# Designing a minibinder against an NADH:ubiquinone oxidoreductase subunit

The target is an NADH:ubiquinone oxidoreductase 30 kDa subunit domain-containing protein from a Cloacimonadota bacterium, possibly just one domain of it. The binding site combines a largely nonpolar sheet surface, an exposed strand edge and neighboring helices and loops.

Target sequence: MLTFPAALLNRKQCWQVLLNFLIRNKELLMIIDEYIKELKEKFSSITKIDIFNKKRLMVYIPKETLLELTDHFFNDLKYRYQIVTAMDSKDGYEIIYHFSDDKTGWIMNINVLLPHDDPQVESITPVVYGAEWIEREIMDLLGIKFLNHPKPERFLMAESWPEGEYPLRRKFHKEDR

Starting binder, 63 residues: QDEPEVELLKPASRPNHYVFIYEIKKGGDAYPVIIFFPKEAGFSDEEILEEQIFHLNYAISRV

Predicted starting complex, target first:
């Protein structure tokens, strides 16, 4: 959504604001294209990158690439770790790790797809310790195993659920156990 | 009619994050979507809504 400040609505100021906006958008598009090229060169296992707008990327990788790409985002590029989304899709379980670049305002999402019959992935906690509790909750709710997680056992808040019973799975399937 | 339906099942506040649990119903099946917001990230209510809409629209495309 693009808005012009009301204080710049005279005809000359409006023209200058529009021109500056067009220049900035052209430069931003060139920077994003160059970043994508460099990222694909560094991580040849990236299968796809979607651009949802000029600030959101979805980077699709095999699960084996997750920790290395996370290390690059968090430690090399100094991106801020923020949102996590986990879902049960028709193709498998998907986990999306949301990072942001405070300098550009870019949002970089790492998307991993886990087969339903092999729902496991490396924990990102060796790189991003702050993911510990969220990964534990995903384990408890969906049954996804996070390899090398510092506290893989269920804790008190999940102890009411028997092993092998995942509340969201039961809630979202017609069949009762 | 194949239009998916989205329901918020359980919002929750944990010590360190918010969690929003959704269910997408399509074709007699139910698909969970769970969105976590760390509290230290400092999202406003408007930003939380905007991000949830993005991730839900993405999830709808995956069912």
């Amino acid at each position: 959504m693009l808005t012009f400040p009301a204080a710049l609505l005279n005809r000359k100021q409006c023209w200058q604001v529009l021109l500056n906006f067009l220049i900035r958008n052209k430069e931003l598009l060139m920077i994003i294209d160059e970043y994508i090229k460099e990222l694909k060169e560094k991580f040849s296992s990236i299968t796809k990158i979607d651009i949802f707008n000029k600030k959101r990327l979805m980077v699709y990788i095999p699960k084996e690439t997750l920790l290395e790409l996370t290390d690059h985002f968090f430690n090399d590029l100094k991106y801020r770790y923020q949102i996590v989304t986990a879902m049960d899709s028709k193709d498998g379980y998907e986990i999306i790790y949301h990072f942001s670049d405070d300098k550009t305002g870019w949002i970089m999402n790492i998307n991993v797809l886990l087969p339903h019959d092999d729902p496991q992935v490396e924990s990102i906690t060796p790189v991003v310790y702050g993911a510990e509790w969220i990964e534990r909750e995903i384990m408890d709710l969906l049954g996804i195993k996070f390899l090398n997680h510092p506290k893989p056992e269920r804790f008190l808040m999940a102890e009411s659920w028997p092993e092998g019973e995942y509340p969201l799975r039961r809630k979202f399937h017609k069949e009762d156990r | 009619q194949d239009e998916p339906e989205v329901e918020l099942l359980k919002p929750a506040s944990r010590p360190n994050h918010y969690v929003f649990i959704y269910e997408i119903k399509k074709g007699g099946d139910a698909y969970p979507v769970i969105i976590f917001f760390p509290k230290e990230a400092g999202f406003s209510d408007e930003e939380i809504l905007e991000e949830q809409i993005f991730h839900l629209n993405y999830a709808i495309s995956r069912v």

Every structure and binding effect described here is computed, and none has been measured.

The binder's third strand pairs with the target's backbone at V84, A86 and D88, while the binder's helix lies across the target's sheet. Each step makes one or more swaps in the parent, the best design so far, and is compared with it.

## 1. Positions 28 and 31

The binder changes from G to D at position 28 and from Y to H at position 31. Its loop residue G28 has no steady target contact, while Y31, on the third strand, rests against target S89 and K90.

The pair is predicted to stabilize the complex, and this design becomes the parent. H31 hydrogen-bonds to the backbone of target D88, and D28 makes no lasting contact. The new bond may help, but this step cannot separate the two swaps.

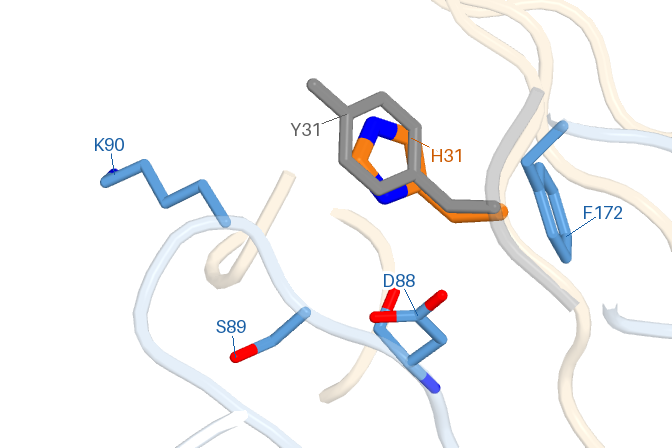
Y to H at binder position 31 near target D88, S89, K90 and F172, with the old side chain gray, the new one orange and target residues blue. Dashes in these pictures mark polar contacts in a single prediction; the text follows the consensus of the predictions, so the two can differ.

## 2. Position 59

In the binder's helix, A to L at position 59 enlarges a side chain that touches target M87.

Computed binding goes down sharply, so the parent stays. L59 still meets M87, but binder Y58 loses its contact with that methionine, and other contacts shift along the third strand. The space probably suits only a small residue.

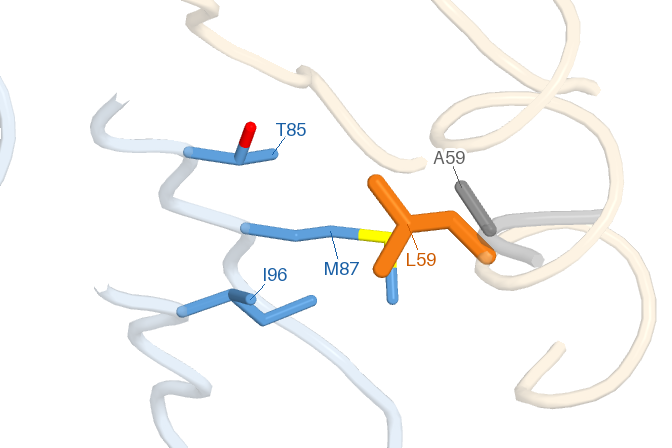
A to L at binder position 59, with target T85, M87 and I96.

## 3. Position 51

The swap is E to W at position 51. This helix glutamate forms a salt bridge with target R56 and touches I83.

Computed binding is essentially unchanged, and the swap is not kept. W51 lies against target R56, I83, H98 and I107. Broader packing may make up for the lost charge pair.

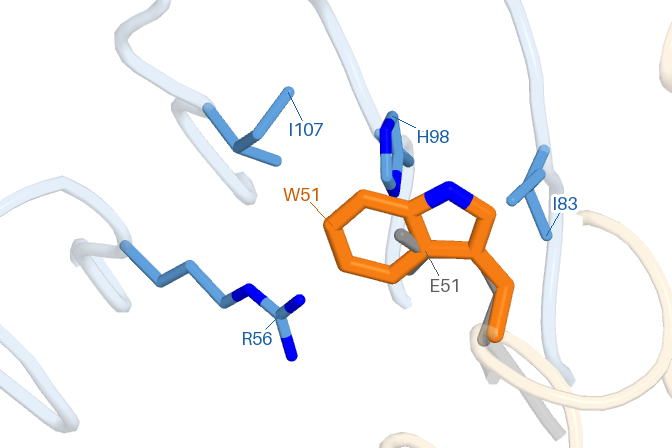
E to W at binder position 51, with target R56, I83, H98 and I107.

## 4. Positions 23 and 62

E to Q at position 23 comes with R to N at position 62. On the second strand, binder E23 pairs with target K171. Binder R62, in the helix, forms salt bridges with target D91 and E94, leans on M87 and makes a backbone hydrogen bond with K90.

This design is expected to be a much weaker binder and is dropped. Q23 has no steady partner, and N62 only grazes target S89, K90 and E94. Lost charge pairing is a likely cause, though each swap's share is unknown.

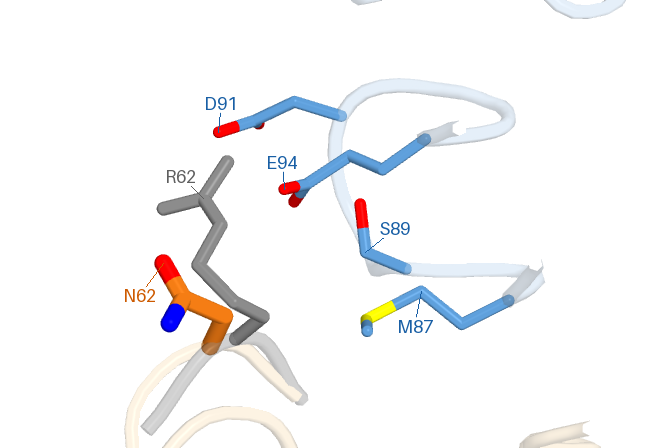
R to N at binder position 62, with target M87, S89, D91 and E94.

## 5. Positions 32 and 33

Neighbors on the third strand change: P to L at position 32 and V to I at position 33. Binder P32 bonds to the backbone of target D88 and touches D88, L168 and F172. Binder V33 contacts target M87.

The combination is computed to be unfavorable and is set aside. L32 keeps the backbone bond but now packs against target L142, while I33 reaches T85 as well as M87. Losing proline's rigidity or its loop contacts may matter, but neither swap is tested alone.

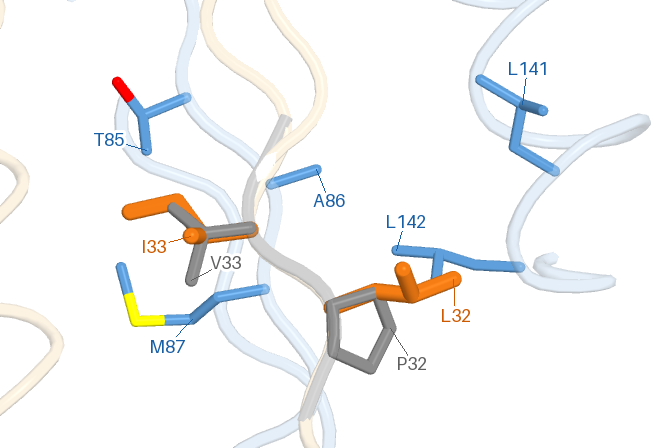
P to L at binder position 32 and V to I at position 33, with the old binder laid onto the new pose beside target T85, A86, M87, L141 and L142.

## 6. Positions 25 and 35

Here the swaps are K to E at position 25 and I to L at position 35. Binder K25, on the second strand, has no stable target contact. I35, on the third, brushes target I83, V84 and T85.

Computed binding goes down, and both are discarded. E25 finds no partner, L35 remains marginal, and binder H55 stops packing against target T85. The leucine may disturb how the helix sits, although the direct contacts explain little.

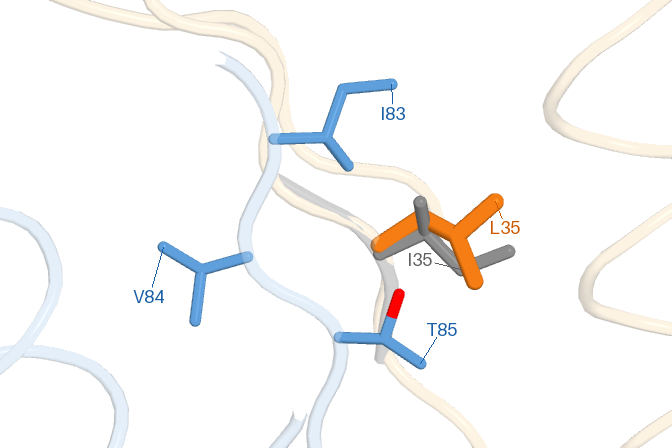
I to L at binder position 35, with target I83, V84 and T85.

## 7. Positions 50 and 62

The helix receives E to N at position 50 and R to S at position 62. Binder E50 only skims target R56, whereas R62 bridges to target D91 and E94.

The swaps are predicted to destabilize the complex, leaving the parent in place. Neither new residue holds a target contact. Removing the arginine seems the likelier cause, since serine is too short and uncharged to replace it.

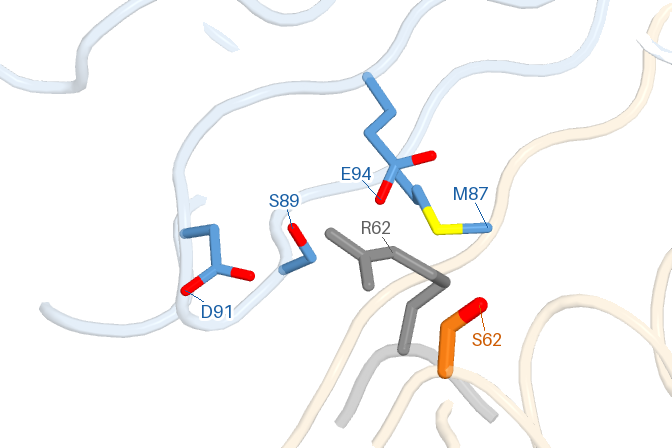
R to S at binder position 62, with target M87, S89, D91 and E94.

## 8. Position 31

H to A at position 31 removes the binder side chain that hydrogen-bonds to the backbone of target D88.

A weaker binder is expected, so H31 stays. A31 makes only glancing contact with target D88 and R170, and binder Y58 loses a hydrogen bond to target Y60. Alanine may simply be too small to engage this end of the site.

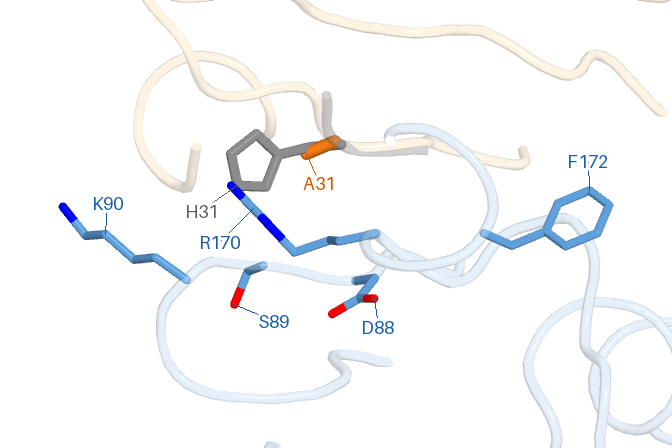
H to A at binder position 31, with target D88, S89, K90, R170 and F172.

## 9. Position 37

On the third strand, F to W at position 37 enlarges a ring that sits against target I83.

The swap is computed to be unfavorable and is not retained. W37 still touches I83, but binder H17 loses its hydrogen bond to target E137, and binder P38 shifts from target I134 to I83. Changing the side chain's shape may ease the binder away from the target's helix.

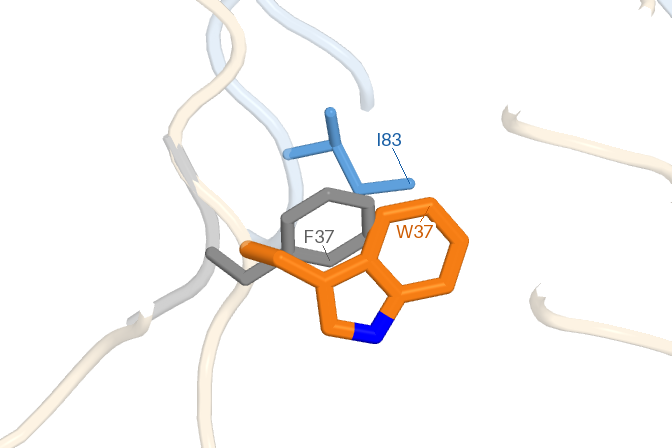
F to W at binder position 37, with target I83.

## 10. Position 62

R to E at position 62 reverses the charge of the binder residue paired with target D91 and E94.

Computed binding goes down, and the parent keeps its arginine. E62 lies close to the like charge of target E94, with the salt bridges gone. This lone swap suggests that the acidic patch favors a positive partner. Repulsion need not be the main cost, since the designs with neutral residues here also fare worse.

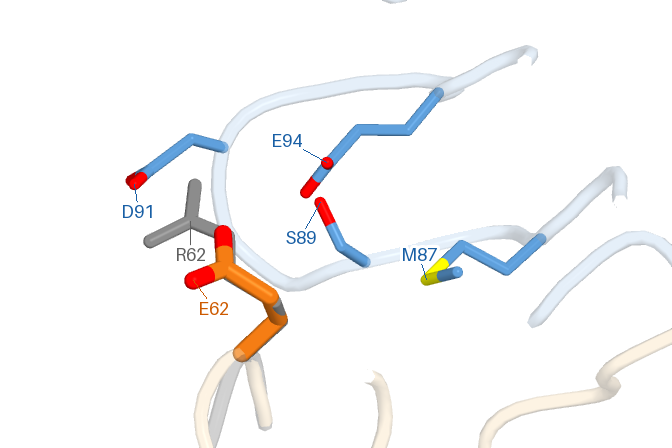
R to E at binder position 62, with target M87, S89, D91 and E94.

## 11. Position 59

A to I at position 59 puts a branched side chain where the binder's alanine meets target M87.

This is predicted to destabilize the complex severely and is rejected. I59 touches M87, but binder Y58 loses that contact and its hydrogen bond to target E94. Binder H31 also lets go of target D88. As with leucine, extra bulk probably keeps the helix from settling onto the sheet.

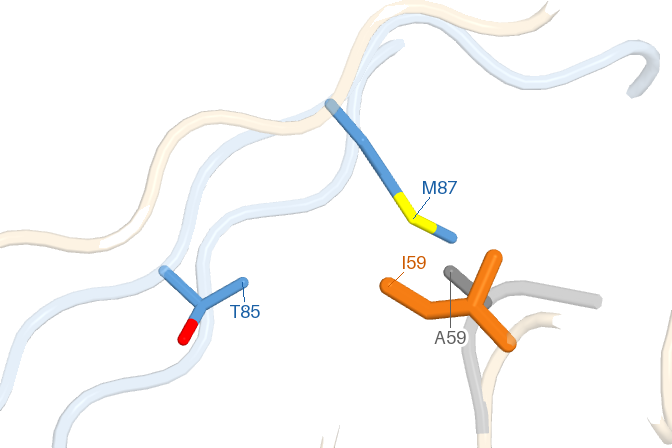
A to I at binder position 59, with target T85 and M87.

## 12. Positions 9 and 35

L to E at position 9 accompanies I to H at position 35. Binder L9, on the first strand, scarcely reaches target K171, and I35 lightly touches target I83, V84 and T85.

Computed binding falls steeply, so neither is kept. E9 grazes target L168. H35 packs against target T85, while binder H55 leaves T85 for target H98. Both designs altered at position 35 loosen H55 from T85, hinting that isoleucine supports the helix, though each carries another swap.

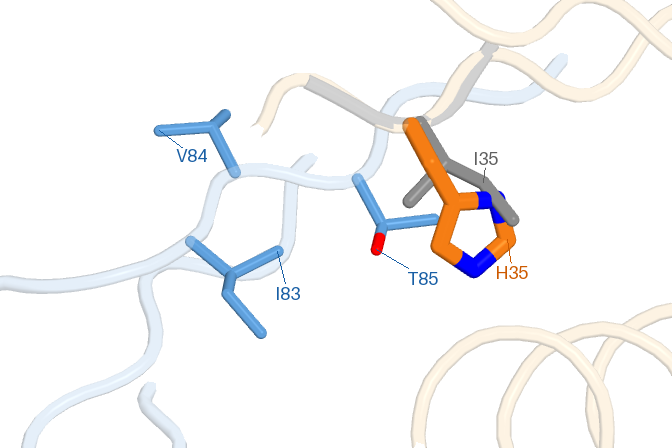
I to H at binder position 35, with target I83, V84 and T85.

## 13. Positions 14 and 37

The binder takes R to L at position 14 and F to L at position 37. Its loop residue R14 forms a salt bridge with target E137, and F37 contacts target I83.

The result is expected to be a weaker binder, and the parent stands. The leucines touch the same partners, but the salt bridge disappears. Binder H17 also loses its bond to E137 and its contact with target W133. Either swap could loosen the hold on the target's helix, since tryptophan at position 37 also breaks that bond.

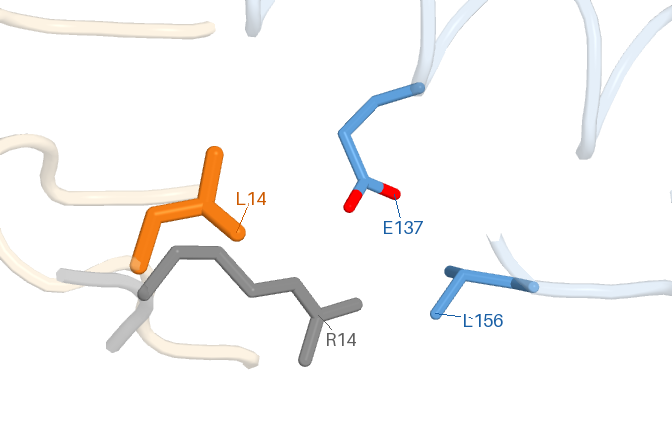
R to L at binder position 14, with target E137 and L156.

## 14. Position 38

At the end of the third strand, P to L at position 38 replaces a residue touching target Q82 and I134.

The swap is computed to be favorable, making this design the new parent. L38 keeps those contacts, adds target Y81 and forms a backbone hydrogen bond with Q82, which binder A41 now touches too. Leucine has the backbone NH that proline lacks, so it probably helps by extending the strand pairing as well as adding nonpolar contact.

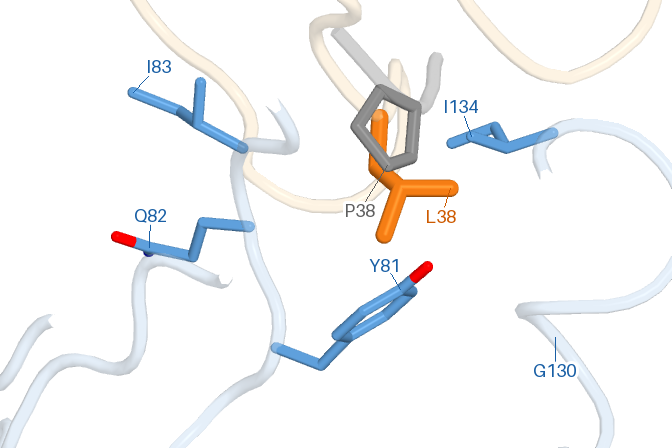
P to L at binder position 38, with target Y81, Q82, I83, G130 and I134.

## 15. Positions 51 and 58

The helix changes by E to D at position 51 and Y to L at position 58. Binder E51 pairs with target R56 and touches I83. Binder Y58 lies against target M58, Y60, M87 and I96, and hydrogen-bonds to Y60, E94 and N111.

Together they are predicted to destabilize the complex greatly, and both are dropped. D51 preserves the glutamate's contacts, but L58 only skims target F52, M58 and I96. Binder R62 also loses its bridge to target D91. The missing ring and hydroxyl are the likely cause, although that swap is not isolated.

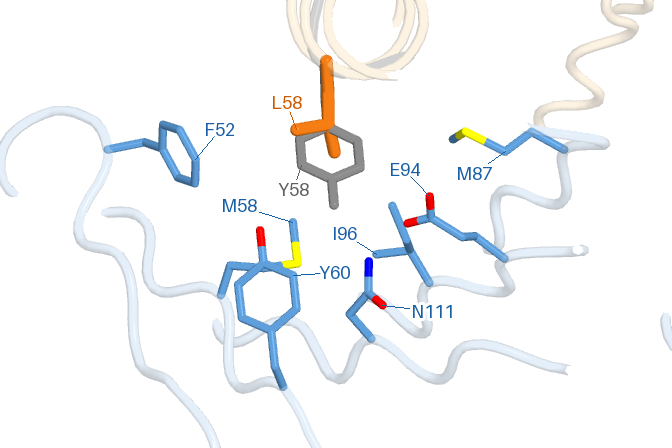
Y to L at binder position 58, with target F52, M58, Y60, M87, E94, I96 and N111.

## 16. Positions 16 and 55

N to D at position 16 is paired with H to Y at position 55. The binder's loop residue N16 has no consistent contact. H55, in the helix, hydrogen-bonds to target T85 and touches T85 and I96.

Computed binding holds about level, so the parent is retained. D16 touches target W133. Y55 spreads toward target I83, H98 and N109, trading the T85 hydrogen bond for bonds to H98 and N109. The new contacts may merely replace the old, or the swaps may offset each other.

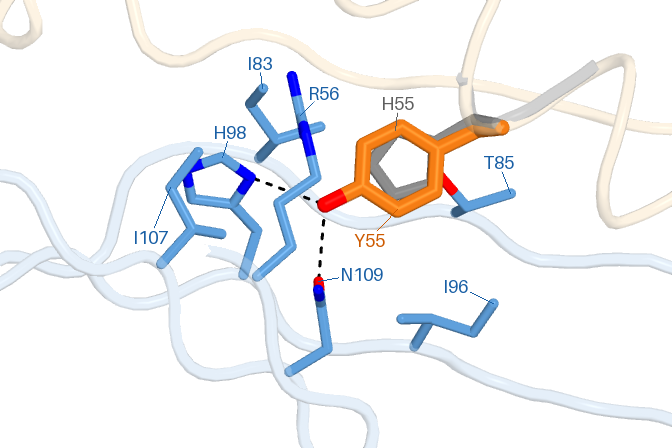
H to Y at binder position 55, with target R56, I83, T85, I96, H98, I107 and N109.

## 17. Position 31

H to Y at position 31 restores the starting residue, replacing the histidine bonded to the backbone of target D88.

The swap is computed to be roughly neutral, and H31 remains. Y31 rests against target S89, K90 and R170. Either ring appears to serve where alanine falls short. The gain in step 1 therefore cannot be confidently assigned to histidine, and binder D28 may contribute in a way its contacts do not show.

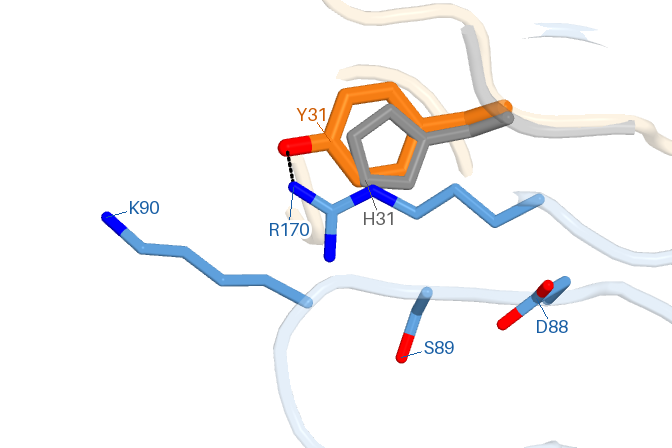
H to Y at binder position 31, with target D88, S89, K90 and R170.

## The best design and what the target favors

The best design comes from step 14 and carries G to D at position 28, Y to H at position 31 and P to L at position 38. It is expected to be a much stronger binder than the start, and its interface is modelled with confidence.

Final sequence: QDEPEVELLKPASRPNHYVFIYEIKKGDDAHPVIIFFLKEAGFSDEEILEEQIFHLNYAISRV

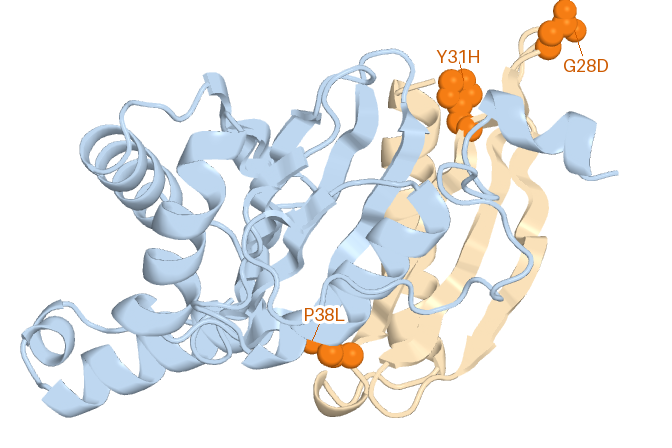
The final complex, with the target pale blue, the binder pale orange and side chains that differ from the start as orange spheres.

The predictions favor a binder strand paired with the target's edge from Q82 to D88, with leucine at binder position 38 to extend the pairing. Binder I34 and F36, never varied, cover a nonpolar patch including target I134, I138, L141 and L142. Position 31 suits histidine or tyrosine, and position 37 prefers phenylalanine to tryptophan. Paired swaps tentatively support keeping binder P32, V33 and I35.

In the binder's helix, the predictions favor a small residue at position 59, arginine at 62 for target D91 and E94, and probably tyrosine at 58 for both packing and hydrogen bonds. Position 51, and perhaps 55, tolerates a larger aromatic residue without gain. The changes to avoid are bulk at position 59, an acidic or short side chain at 62, and swaps that loosen the hold of binder R14 and H17 on target E137.